Tuning a minibinder against a DUF3263 protein

The target was a DUF3263 domain-containing protein from Thermomonosporaceae: MSGPYDTETDVHIEVRDIYASHAKHGVMRARTHHLITRVCAEHGLELGEYDREVLRWLARQPPERVQVIADLIDRASAAARDRA

The starting design was a 93-residue minibinder: NSNRKLSLEEVAEIIEEYAREFVAEVVRDVRANRGQTVEQYAADSLESSLFGIEEDEELELFYAENPGGKEAVKAALRRAFQAYLEEAKKELA

Here is the predicted structure of the unmutated complex.
């Protein structure tokens, strides 16, 4: 369940569960927000107040785009580890 | 997507749904064993649930009509989340 991704459809499959709560846009936004905050937390990133504000803005974007960004963070971390 | 007036019972049900949903996420994260503690997963999930509920379209009219209602809803969500989390911890022990 990771990239790299070639199409939006490939990403949609991975974030399909975010759309499963179709009656509640707030739940979709919360799940999208958790998608990116989870990756940040798993990599030990310290977040200041402005970082958190930007992540809240990001969580209003389509879940597919946020998933791509979260995956890039994961892969960037793995790539850095391999170089070390 | 809703502009209807909600009863207090309906507001409470929405709060309970967020609490249940986002504690379930904590349980899934713990079982996936991604290297964080239960407390760390819970803090992250709670933060996301609070972000979601303050933006919830079903609650938009309630917030507009009730000054301080957003903070009251968030406080109630924290309490409900904690209650569900304590029950979930028993299952994970």
């Amino acid at each position: 369940m990771s990239g790299p991704y070639d199409t939006e459809t490939d990403v949609h499959i991975e974030v399909r569960d975010i759309y499963a709560s179709h009656a509640k846009h707030g739940v979709m936004r919360a799940r999208t927000h958790h998608l990116i905050t989870r990756v940040c937390a798993e990599h030990g990133l310290e977040l200041g107040e402005y970082d958190r504000e930007v992540l809240r803005w990001l969580a209003r974007q389509p879940p597919e785009r946020v998933q791509v960004i979260a995956d890039l963070i994961d892969r960037a971390s793995a790539a850095a580890r391999d170089r070390a | 997507n809703s502009n209807r007036k909600l009863s207090l019972e309906e507001v409470a049900e929405i709060i309970e749904e967020y609490a249940r949903e986002f504690v379930a996420e904590v349980v899934r994260d713990v079982r996936a064993n991604r290297g964080q503690t239960v407390e760390q997963y819970a803090a992250d999930s709670l933060e996301s649930s609070l972000f979601g509920i303050e933006e919830d379209e079903e609650l938009e009219l309630f917030y507009a009509e009730n000054p301080g209602g957003k903070e009251a809803v968030k406080a109630a969500l924290r309490r409900a989340f904690q209650a569900y989390l304590e029950e979930a911890k028993k299952e994970l022990a």

The site centered on a target helix running from His25 to Glu42, where small residues such as Gly26, Val27, Ala30 and Ala41 lay among histidines and arginines. A loop carrying Lys24 and a helical stretch from Arg56 to Arg60 flanked it, and the binder met this surface mainly with its first two helices. All structures and binding effects here were computed, not measured. Each mutant was built on the current lead, the best design up to that point.

The R34W/F51Y mutant was predicted to lose affinity relative to the starting design. In the binder's loop, Trp34 still lay against target Glu42 but could not form the salt bridge that Arg34 had made. On helix 2, Tyr51 kept most of the packing of Phe51 and hydrogen bonded to the backbone of target Arg56, but lost touch with target Arg60. Either mutation could have caused the drop, and neither was kept.

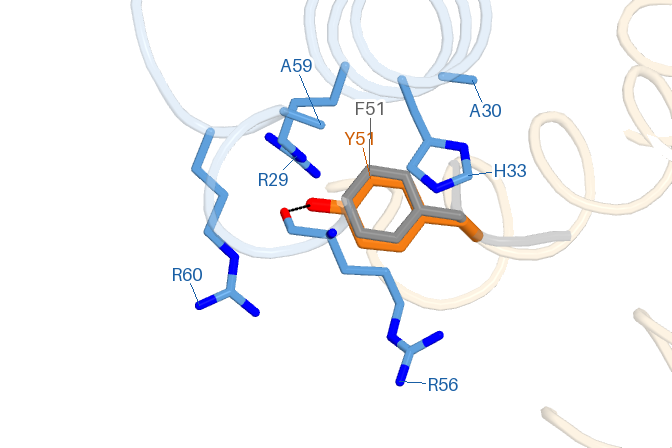
F51Y, with the old side chain in gray, the new one in orange, and target residues including His33, Arg56 and Arg60 in blue. Only one of the repeated predictions is pictured each time, with dashes for its possible hydrogen bonds; a bond that most other predictions lack is treated as absent in the text.

In the S48N mutant, the modelled interaction with the target was weakened. Ser48, on binder helix 2, had hydrogen bonded to target His33 and nestled against both His33 and His34. Asparagine kept the hydrogen bond, but neither it nor binder Glu47 packed against His33 any longer. The larger side chain may have fitted poorly in this close approach, and serine stayed.

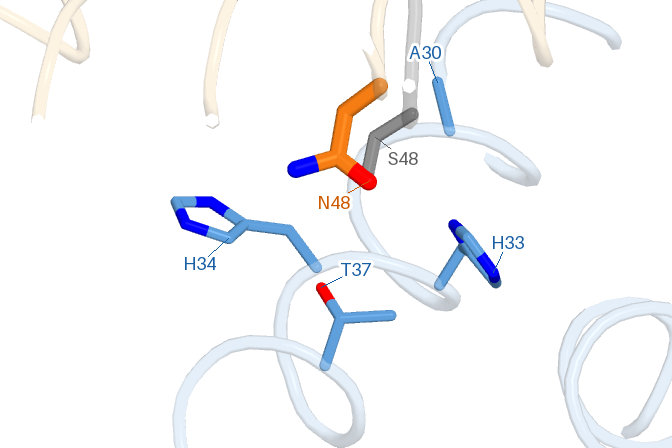
S48N beside target Ala30, His33, His34 and Thr37.

With F51Q/G52H in place, the binder was expected to hold the target far more loosely. No reliable binding pose emerged, so the new contacts were unknown. On binder helix 2, Phe51 had rested among target Arg29, His33, Arg56, Ala59 and Arg60, while Gly52 grazed target Gly26 and Ala30. Losing the aromatic ring, crowding the glycine position, or both could explain the result. The pair was dropped.

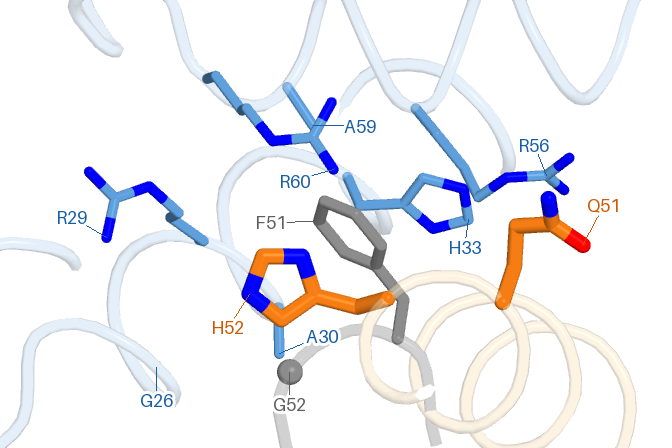
F51Q/G52H laid onto the current lead's pose, near target Gly26, Arg29, Ala30, His33 and Arg60.

The E21V mutant was predicted to gain affinity. On binder helix 1, Glu21 had formed a salt bridge with target Arg31. Valine packed against that arginine instead, while binder Glu25 switched its salt bridge from target Arg38 to Arg31. Arginine has a hydrocarbon stem beneath its charged tip, and this arrangement may have satisfied both parts. E21V became the current lead.

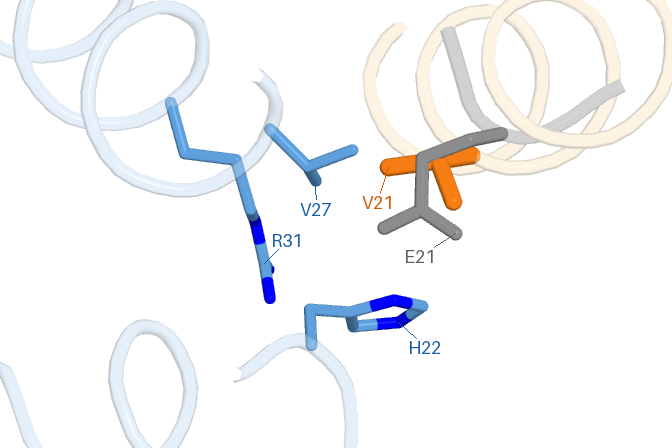
E21V with target His22, Val27 and Arg31.

In the Y18A mutant, the computed interaction was weakened. Tyr18, on binder helix 1, had covered target Gly26 and Val27 and hydrogen bonded to the Val27 backbone. Alanine made no lasting contact, and binder Glu17 lost its salt bridge to target Lys24. Binder Asp56 picked up contacts with Gly26, but apparently could not replace a broad ring lying over exposed backbone. Tyrosine was retained.

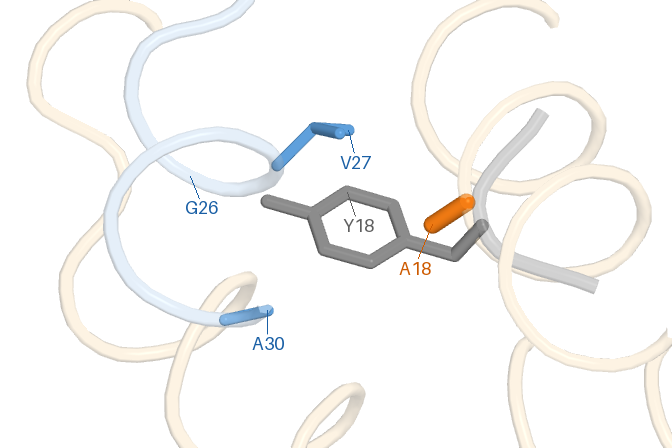
Y18A opposite target Gly26, Val27 and Ala30.

Once E25L was introduced, the binder was expected to bind more tightly. Leucine gave up the salt bridge from this helix 1 position to target Arg31 but kept the packing against target His34, and binder Phe51 regained contact with target Arg60. A nonpolar side chain probably suited the histidine ring better than a carboxylate, which is costly to shield from water. E25L joined E21V in the current lead.

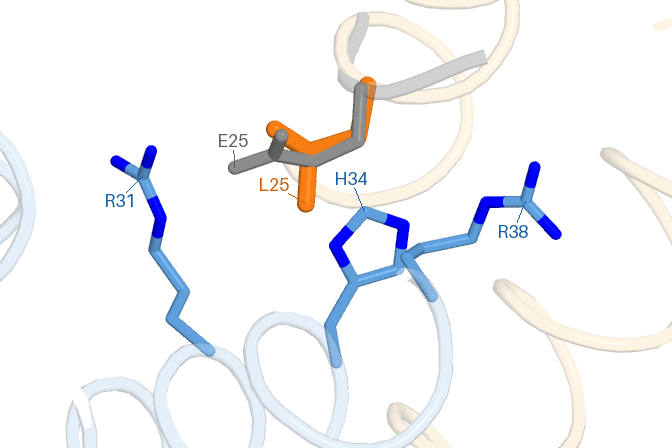
E25L among target Arg31, His34 and Arg38.

The F22G mutant was predicted to lose affinity. Phe22, on binder helix 1, had pressed against target Ala30 and Arg31, and glycine left nothing to reach them. Binder Val21 and Leu25 gained some packing nearby, but it seemingly did not make up for the ring. Glycine also tends to destabilize helices, which may have added to the cost. Phe22 stayed.

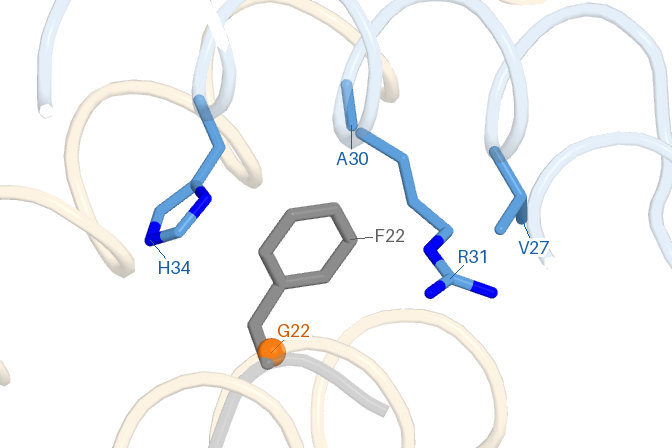
F22G facing target Val27, Ala30, Arg31 and His34.

In the D29A mutant, the modelled interaction was weakened. Asp29, on binder helix 1, had made a hydrogen bond to target His34 and a salt bridge to target Arg38. Alanine lost both and no other contacts shifted, suggesting that these polar interactions were useful in themselves. Unlike the glutamates at binder positions 21 and 25, this acid was kept.

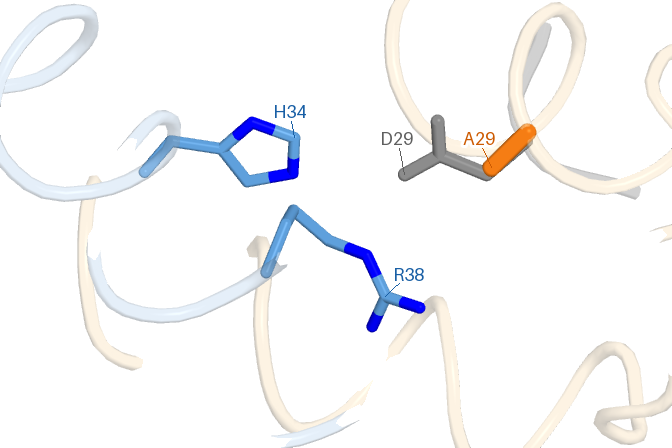
D29A next to target His34 and Arg38.

With E17L in place, the binder was expected to bind about as before. In the current lead, Glu17 on helix 1 only brushed target His22 and Val27. Leucine reached target Lys24, but packing against a flexible lysine at the rim of the site appeared to be worth little. The mutation was not carried forward.

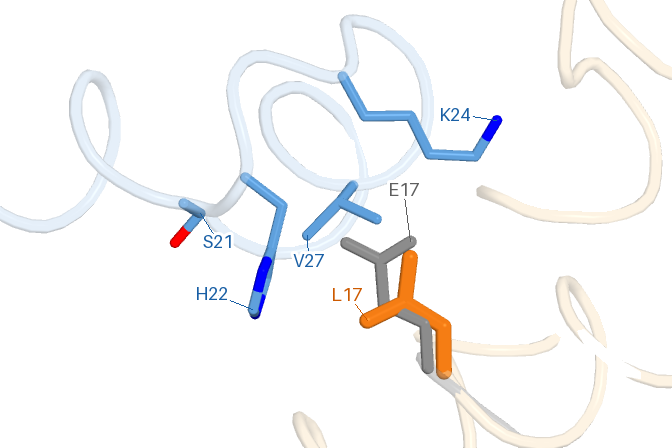
E17L near target Ser21, His22, Lys24 and Val27.

The E57Q mutant was predicted to keep roughly the affinity of the current lead. Glu57, on binder helix 3, had formed a salt bridge with target Arg29, whereas neutral glutamine merely skimmed target His25 and Arg29. Water may have competed well enough for those charges to make the pairing dispensable. The lead was unchanged.

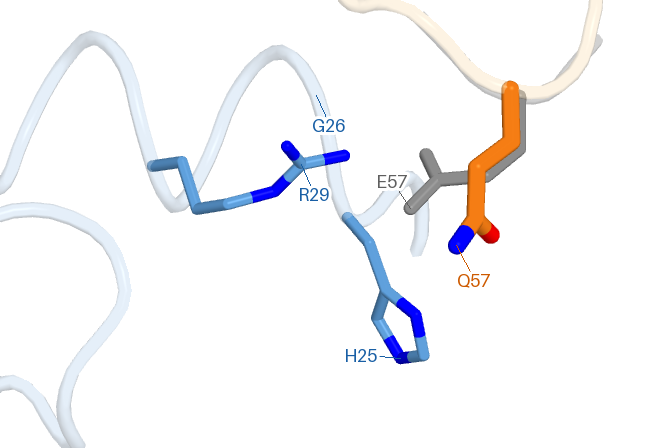
E57Q alongside target His25, Gly26 and Arg29.

In the Y18V/G52L mutant, the computed interaction was greatly weakened, and the binder could not be placed on the target with confidence. Binder Tyr18 and Gly52 had both sat by target Gly26, so the pair removed a ring and added bulk around the same spot. It was discarded. Both mutants that enlarged Gly52 had now fared very badly, hinting at a lack of room there, though each also removed an aromatic residue.

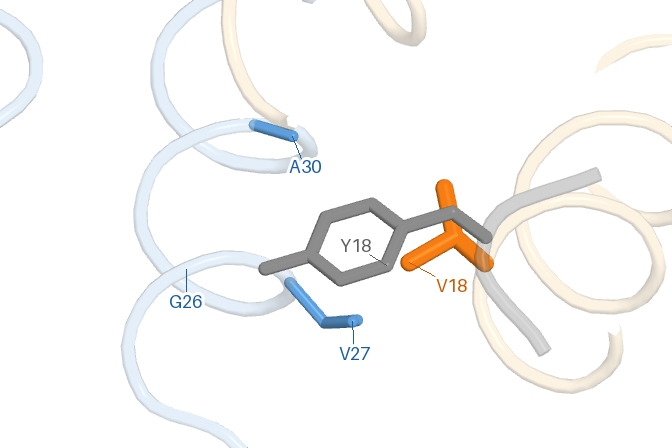
Y18V with target Gly26, Val27 and Ala30.

Once R34S was introduced, predicted binding stayed about the same. Arg34, in the binder's loop, had packed against target Glu42 and formed a salt bridge with it, while serine scarcely reached it. That bridge therefore seemed to contribute little overall. With no gain from the swap, arginine remained.

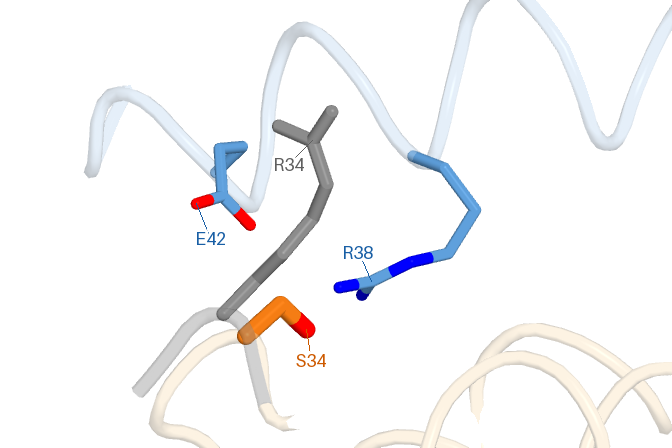
R34S beside target Arg38 and Glu42.

The E58W mutant was expected to match the current lead in affinity. Glu58, on binder helix 3, had no persistent target contact in that lead. Tryptophan leaned on target Lys24, while binder Asp29 lost its hydrogen bond to target His34. The changes may have cancelled, or packing on Lys24 may again have counted for little. The mutation was set aside.

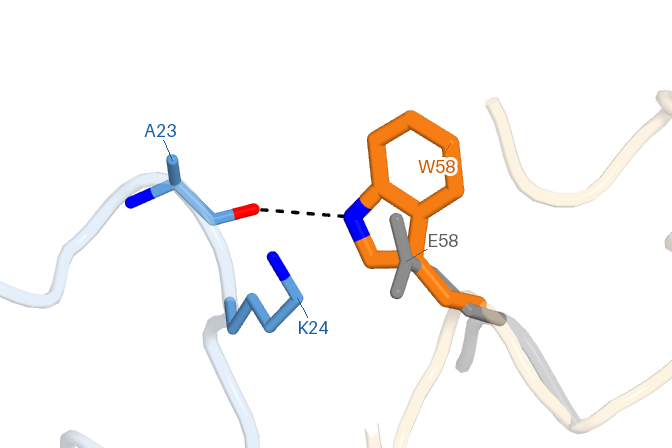
E58W near target Ala23 and Lys24.

In the E17H/L25Y mutant, the modelled interaction was weakened. On binder helix 1, His17 made only glancing contact with target Val27, much as glutamate had. Tyr25 kept leucine's contact with target His34 and added packing on target Arg31. These contacts did not explain the loss, and neither mutation was tested alone. The current lead stood.

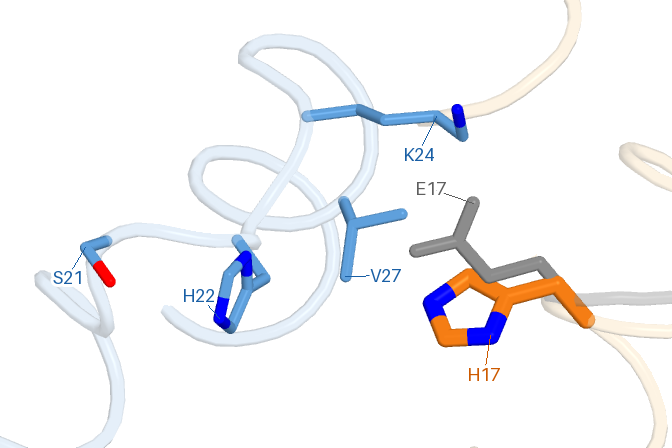
E17H with target Ser21, His22, Lys24 and Val27.

With Q36L/D44L in place, the binder was predicted to bind more tightly. Gln36 in its loop and Asp44 on helix 2 gave up a hydrogen bond and a salt bridge, respectively, to target Arg38. Both leucines packed on target Ala41, with Leu36 also touching target Glu42 and Leu44 keeping the contact with target Thr37. Binder Tyr41 gained packing and a hydrogen bond with Glu42. A nonpolar patch around Ala41 plausibly drove the gain, though the credit belonged to the pair, and both entered the current lead.

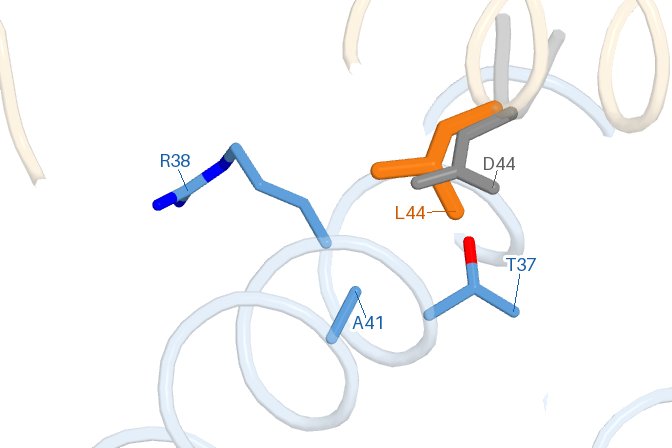
D44L opposite target Thr37, Arg38 and Ala41.

The R34S mutant, made on this new lead, was predicted to keep about the same affinity. Binder Arg34 had paired with target Glu42 but also sat near the positive charge of target Arg38. Serine engaged neither, so it may have shed an attraction and a repulsion together, or the position simply mattered little. Arg34 stayed.

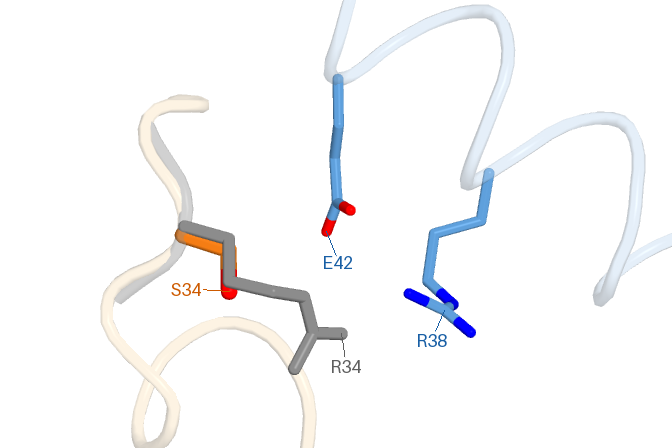
R34S in the leucine-bearing loop, with target Arg38 and Glu42.

The best design combined E21V/E25L/Q36L/D44L. It had a confidently modelled interface and was predicted to bind far better than the start. Its sequence was: NSNRKLSLEEVAEIIEEYARVFVALVVRDVRANRGLTVEQYAALSLESSLFGIEEDEELELFYAENPGGKEAVKAALRRAFQAYLEEAKKELA

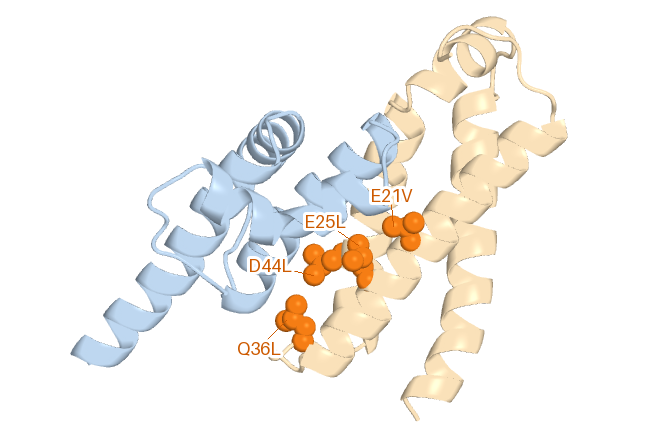
The final complex, with the target in pale blue, the binder in pale orange, and side chains that differ from the start as orange spheres.

Against this target, the predictions favored a binder with an aromatic core: Tyr18 over target Gly26 and Val27, Phe22 on target Ala30 and Arg31, and probably Phe51 among target Arg29, His33 and Arg56, although Phe51 was only changed in double mutants. Around that core they favored aliphatic side chains, even at the expense of salt bridges, with Val21 on target Arg31, Leu25 on target His34, and Leu36 and Leu44 together around target Ala41.

The polar binder residues that the predictions favored keeping were Asp29, facing target His34 and Arg38, and the small Ser48, against target His33. Single mutations at binder positions 17, 34, 57 and 58 made little predicted difference. The changes to avoid were trimming the aromatic rings, removing the acid at position 29, enlarging Ser48 and, on less direct evidence, putting bulk in place of Gly52.